The target was acylphosphatase from Bacteroidota.

Target sequence: MKHLNIIITGKVQGVGFRETTKIIANQMMVTGFVRNEKDGSVYIEAEGENVFLEEFVNWCHEGPDRSRVENVAVSDGEVKNYRNFEILRK

Starting antibody Fv, each chain numbered sequentially: VH: QVQLVQSGAEVKKPGSSVKVSCKASGGTFRAYKYHWVRQAPGQGLEWMGGILPFFDIEDYNQRFKGRVTITADESTSTAYMELSSLRSEDTAVYYCARNLSMLTSWRRIAYWGQGTLVTVSS VL: DIVMTQTPLSLSVTPGQPASISCRSSQSLPVASGRIRLHWYLQKPGQSPQLLIYFASKRASGVPDRFSGSGSGTDFTLKISRVEAEDVGVYYCMQDDQLPPTFGQGTKLEIK

Here is the predicted structure of the unmutated complex.
Amino acid sequence: MKHLNIIITGKVQGVGFRETTKIIANQMMVTGFVRNEKDGSVYIEAEGENVFLEEFVNWCHEGPDRSRVENVAVSDGEVKNYRNFEILRK
Amino acid sequence: QVQLVQSGAEVKKPGSSVKVSCKASGGTFRAYKYHWVRQAPGQGLEWMGGILPFFDIEDYNQRFKGRVTITADESTSTAYMELSSLRSEDTAVYYCARNLSMLTSWRRIAYWGQGTLVTVSS
Amino acid sequence: DIVMTQTPLSLSVTPGQPASISCRSSQSLPVASGRIRLHWYLQKPGQSPQLLIYFASKRASGVPDRFSGSGSGTDFTLKISRVEAEDVGVYYCMQDDQLPPTFGQGTKLEIK
């Protein structure tokens, strides 16, 4: 069980990123959340087993249809034991 | 195993319409983008449009100026392409094709149907 | 629309010899998240197109390692280190960086 903080930049808001991320996370047994940030980025906290988290990050580099992912920045964080994967609204 | 099976060849008169079907198997139908690409005899490939049912996204090549309509029926896992106001230059093989990955912006078109010959002649 | 221009349009190669196909885009194709949205397809005689190389340089599943892709910006190259009889067909480059996705005009590979 690991925790990743993920910052995704590019054309990533208004393109269904949050909704798509939830679907992909559930298929990969990843818990946490996704939200839009004021600076135009997408922020994700993702928890799961290392092999599934690697696949999840690989998908983040692709992004949903109509998106253009320019960069994916990943850092480790403290495990918070999220139970589901949620979309957070501002 | 991914398969895209298209409807059979058609012969049409100028001014009419044609609707080609593409039945997909090997995945969650609504989660993939389906494309239509045509190839006139002895010519290259031309992208016509695509549909991603999950988000109700439809994209069209402006070159066809509203003559093409792409739809999907999730209950039968079938995508459709209808081309109206047919002209002789619309004679071509029409392919349906699917993206490799689910719900992605990348149009790495990896799986292709067998093609459907549409002949437009008077 | 981004115009994709292939050279040569026709190529005749002795079996076992190398082949090289060039593709030039009318606009630079940017690197996004380490990837270039330029792909190569092979259409064997009487068959549908099949994905050969994606992201300029990555081989699709089942593609032999004698196929390689390279390039950046506007200039891209597909190489076959040793041509075999099964490699005959028409090769297309394709960009999907911008709508509409566009294909090159094709390069027909034949065996001498």

Every structure and binding effect described here was computed, not measured.

## Candidate 1

Light S33Y, in CDR-L1, was predicted to underperform the starting design by far. The serine had hydrogen-bonded to target H61, rested against V69 and paired its backbone with that of E70. Tyrosine yielded no reliable pose, perhaps because its ring could not fit.

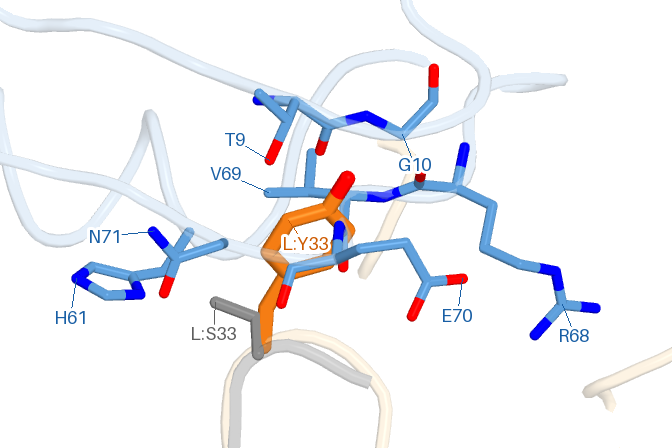
Light S33Y overlaid on the earlier pose near target H61, V69 and E70, with the old side chain gray, the new orange and the target blue. Dashes in these pictures mark polar contacts in a single prediction; the discussion ignores those that don't recur across predictions.

## Candidate 2

In predicted binding, heavy T104R in CDR-H3 was neither a gain nor a loss. A hydrogen bond to the backbone of target G63 gave way to packing against target W59 and E62 and a salt bridge with E62, apparently an even trade.

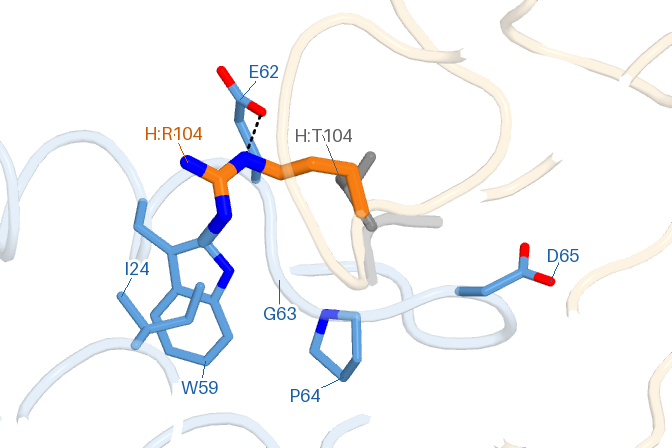
Heavy T104R beside target W59, E62 and G63.

## Candidate 3

Introducing heavy D59W into CDR-H2 left modelled affinity about the same. Aspartate had formed a salt bridge with target R66 while lying near negatively charged D65. Tryptophan only grazed D65, so the lost attraction and lost repulsion may have cancelled.

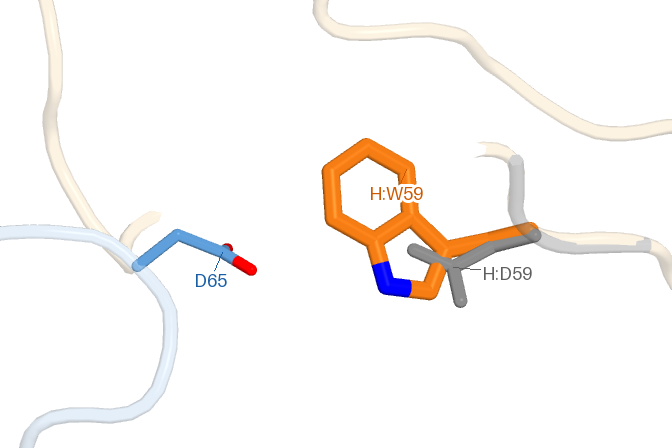
Heavy D59W near target D65, with the old binder overlaid on the new pose.

## Candidate 4

Heavy A31F, in CDR-H1, enhanced predicted binding and became the working design. Alanine had made no lasting contact, whereas phenylalanine reached I23 on a target helix. Covering that hydrophobic side chain probably supplied the gain.

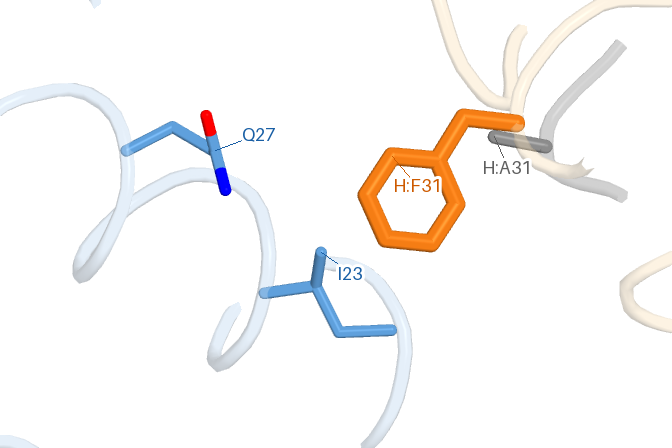
Heavy A31F beside target I23 and Q27.

## Candidate 5

Heavy K33N, also in CDR-H1, was predicted to match the working design and was not kept. Asparagine gave up lysine's salt bridge with target D65 but also removed a positive charge near target R66, plausibly offsetting the loss.

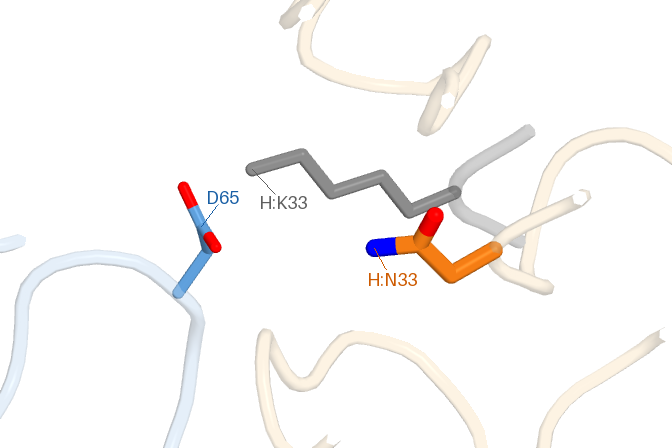
Heavy K33N beside target D65.

## Candidate 6

For computed binding, heavy D59E was no real change. Despite keeping the charge, the longer glutamate neither paired with target R66 nor stayed near D65. As with tryptophan, a favorable and an unfavorable interaction disappeared together.

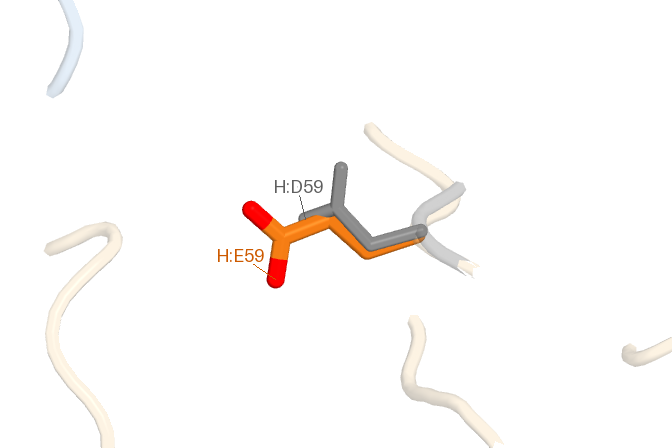
Heavy D59E, with the old binder overlaid on the new pose.

## Candidate 7

Introducing heavy S101T + S105T + R107Q into CDR-H3 lowered predicted affinity. Heavy 101 lost its hydrogen bond to target E62. Heavy 105 still touched target D65 but lost its bonds to the backbone of E62, G63, P64 and S67, while heavy 107 had no stable contact either way. Threonine's extra methyl groups may have disturbed the loop, though no edit was isolated.

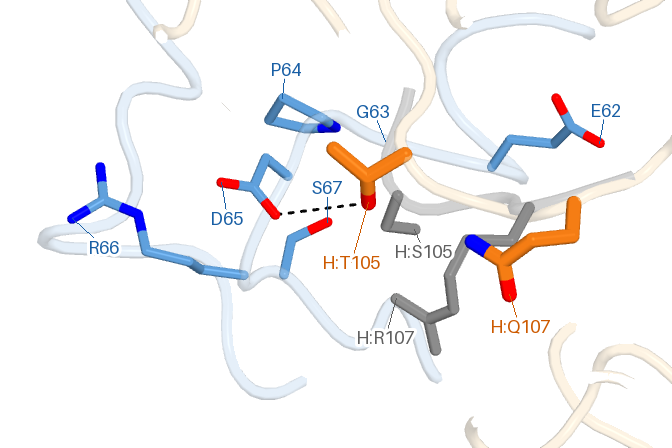
Heavy S105T + R107Q with target E62 through S67.

## Candidate 8

Light D97Y, in CDR-L3, diminished modelled binding. Aspartate had held target R68 through a salt bridge and a backbone hydrogen bond. Neutral tyrosine kept neither, which likely outweighed the contacts gained elsewhere.

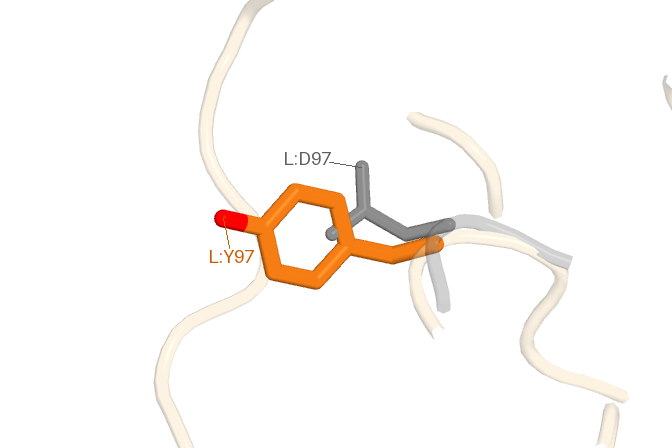
Light D97Y, with the old binder overlaid on the new pose.

## Candidate 9

Light S33A was predicted to underperform the working design. Alanine retained the contact with target V69 and the backbone bond with E70, but lost the hydrogen bond to H61. This suggested that serine's hydroxyl mattered as well as its small size.

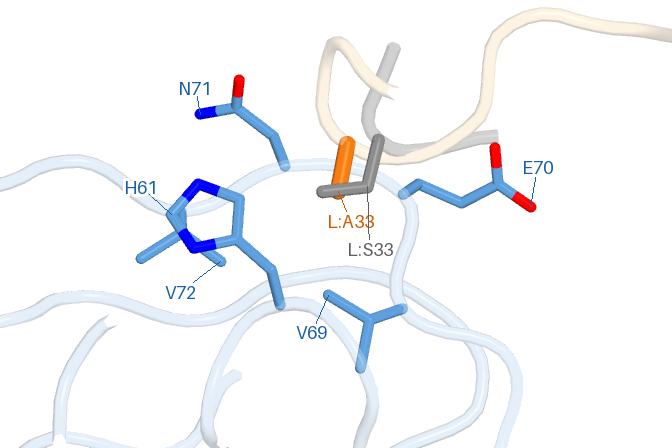
Light S33A beside target H61, V69 and E70.

## Candidate 10

In predicted binding, light A32R in CDR-L1 was an improvement, and it joined the working design. Alanine had only skimmed target R68, V69 and E70. Arginine lay against R68 and formed a salt bridge with E70, gains that apparently outweighed bringing two positive charges together.

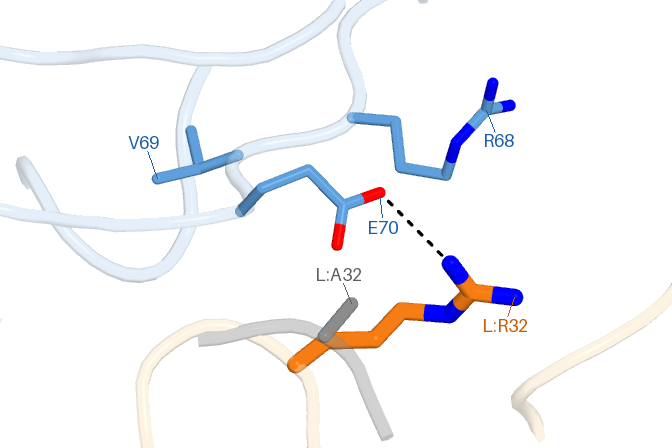
Light A32R beside target R68, V69 and E70.

## Candidate 11

Introducing heavy I57T + L103F + W106S raised computed affinity, and all three edits were carried forward. In CDR-H3, phenylalanine kept leucine's contacts with target T20, I23 and I24 and added a backbone bond with D65. Nearby, heavy F54 gained contact with target T20, and heavy F55 with target G16. The smaller heavy T57 largely let go of target D65 and R66, as heavy S106 did of target H61 and E62. Better aromatic packing was a plausible cause, but the gain belonged to the set.

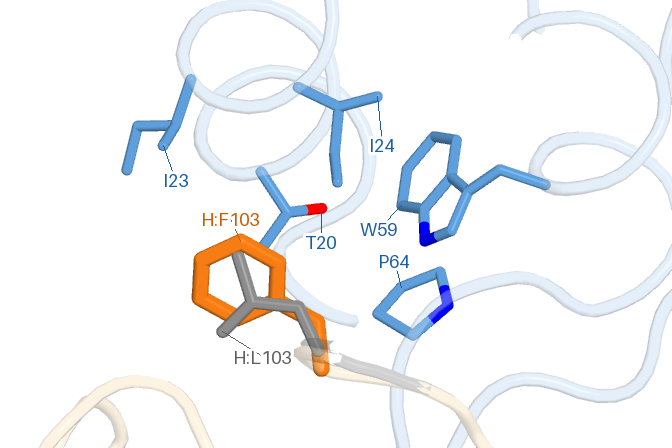
Heavy L103F beside target T20, I23 and I24.

## Candidate 12

Heavy S105G + heavy R108E + light S33A preserved predicted binding and was not adopted. Glycine lost bonds to the backbone of target E62 and G63, glutamate replaced a salt bridge to E62 with a like charge, and alanine lost hydrogen bonds to target H61. Heavy D59 regained its salt bridge with target R66, but the contacts did not fully explain the tie.

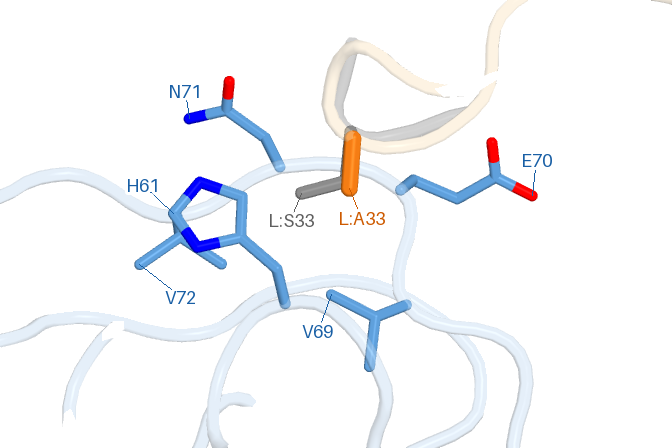
Light S33A near target H61, V69 and E70.

## Candidate 13

Heavy L52Y, in CDR-H2, was predicted to fall far short of the working design. Both side chains lay against target D65. Elsewhere, heavy F55 left target G16 and light D97 lost a hydrogen bond to target R68. The bulkier ring may have shifted the fit, although these changes hardly accounted for so large a drop.

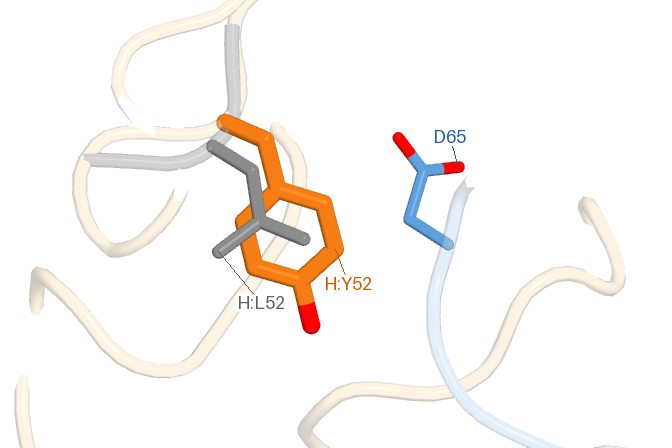
Heavy L52Y beside target D65.

## Candidate 14

For modelled binding, heavy F103I was a step backward. Isoleucine still touched target T20 and I23 but lost I24 and the backbone bond with D65. Heavy F54 and F55 also lost contact with target T20, suggesting that the ring had supported an aromatic cluster.

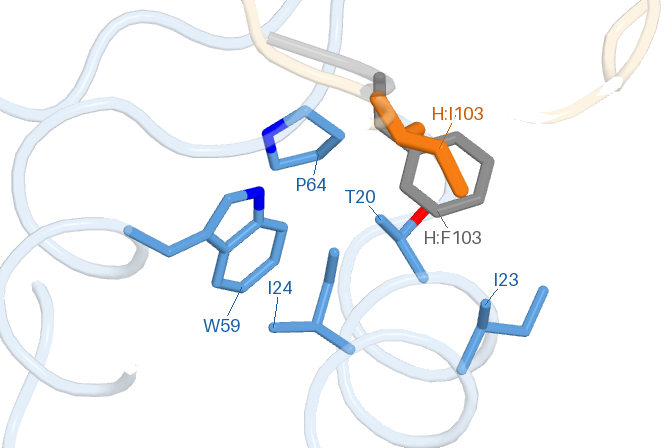
Heavy F103I beside target T20, I23 and I24.

## Candidate 15

Introducing heavy F55S + heavy D59N + light R35N lowered predicted affinity. In CDR-H2, serine abandoned the ring's contacts with target G16, T20 and P64, while asparagine removed a like charge near D65. In CDR-L1, light N35 only brushed target H61, where arginine had packed and hydrogen-bonded. Lost packing probably outweighed the charge relief, but the edits' effects could not be separated.

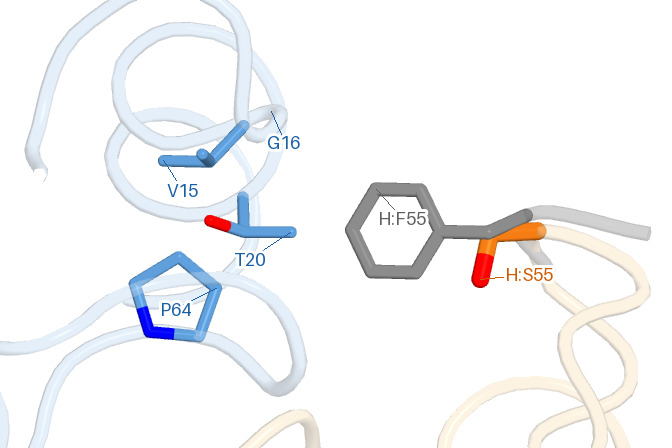
Heavy F55S beside target G16, T20 and P64.

## Candidate 16

Heavy F31N + heavy L52F + light S33R greatly diminished computed binding. Heavy N31 scarcely reached target I23, heavy F52 stayed against target D65, and light R33 lost the hydrogen bonds to target H61 and E70. All three positions had been sensitive to single edits, so any could have contributed.

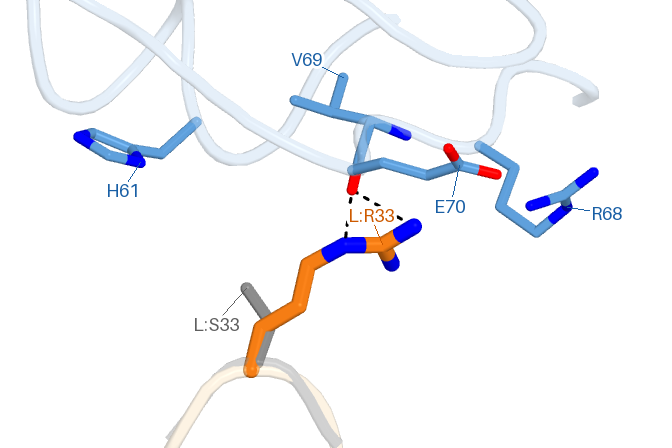
Light S33R near target H61, V69 and E70, with the old binder overlaid on the new pose.

## Candidate 17

Heavy F103P was predicted to underperform the working design by a wide margin. Proline touched only target T20, losing I23, I24 and the backbone bond with D65. Its small ring and constrained backbone probably cost both hydrophobic coverage and loop shape.

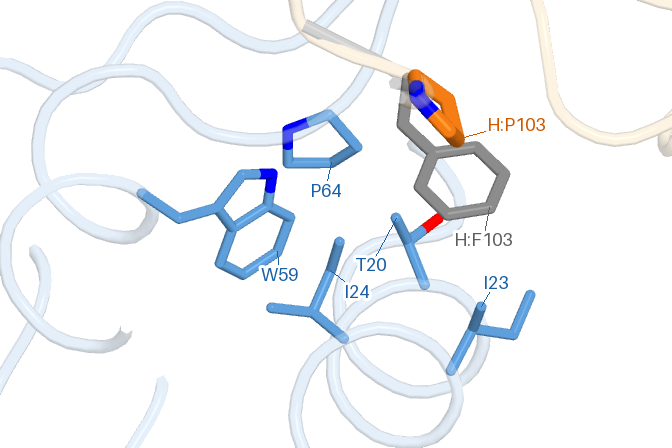
Heavy F103P beside target T20, I23 and I24.

## Candidate 18

In predicted binding, heavy T57I was an improvement, and it was kept. Threonine had only grazed target R66, whereas the restored isoleucine lay against both D65 and R66, and heavy D59 again formed a salt bridge with target R66. The larger nonpolar side chain likely seated CDR-H2 better on this loop.

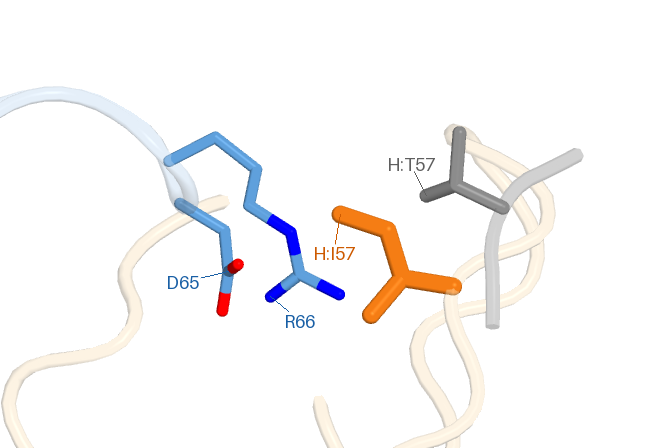
Heavy T57I beside target D65 and R66.

## What the predictions favored

Candidate 18 was the best design overall, with a confidently modelled interface and far better predicted binding than the start. It carried heavy A31F + heavy L103F + heavy W106S + light A32R.

Final sequence: VH: QVQLVQSGAEVKKPGSSVKVSCKASGGTFRFYKYHWVRQAPGQGLEWMGGILPFFDIEDYNQRFKGRVTITADESTSTAYMELSSLRSEDTAVYYCARNLSMFTSSRRIAYWGQGTLVTVSS VL: DIVMTQTPLSLSVTPGQPASISCRSSQSLPVRSGRIRLHWYLQKPGQSPQLLIYFASKRASGVPDRFSGSGSGTDFTLKISRVEAEDVGVYYCMQDDQLPPTFGQGTKLEIK

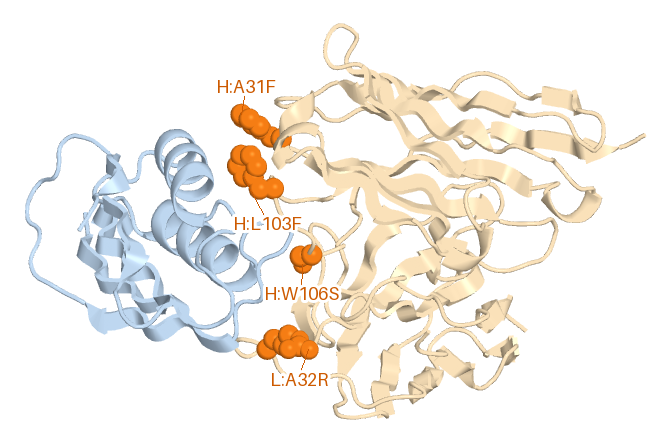
The final complex, with the target pale blue, the binder pale orange and side chains that differ from the start as orange spheres.

The predictions favored aromatic cover over target T20, I23 and I24 and neighboring G16 and P64, supplied by phenylalanines at heavy 31, 54, 55 and 103. Single edits supported this at heavy 31 and 103. Against target D65 and R66, they favored aliphatic side chains: leucine at heavy 52 and isoleucine at heavy 57. The charges at heavy 33 and 59 appeared dispensable, perhaps because each met both attraction and repulsion there.

On the light chain, the preferences were polar: arginine at 32 to pair with target E70, and a small serine at 33 to bond with target H61. Aspartate was preferred to tyrosine at light 97, although its contact with target R68 did not persist in the final model.

The predictions argued most strongly against tyrosine at light 33 or heavy 52 and proline at heavy 103, and more moderately against alanine at light 33 or isoleucine at heavy 103.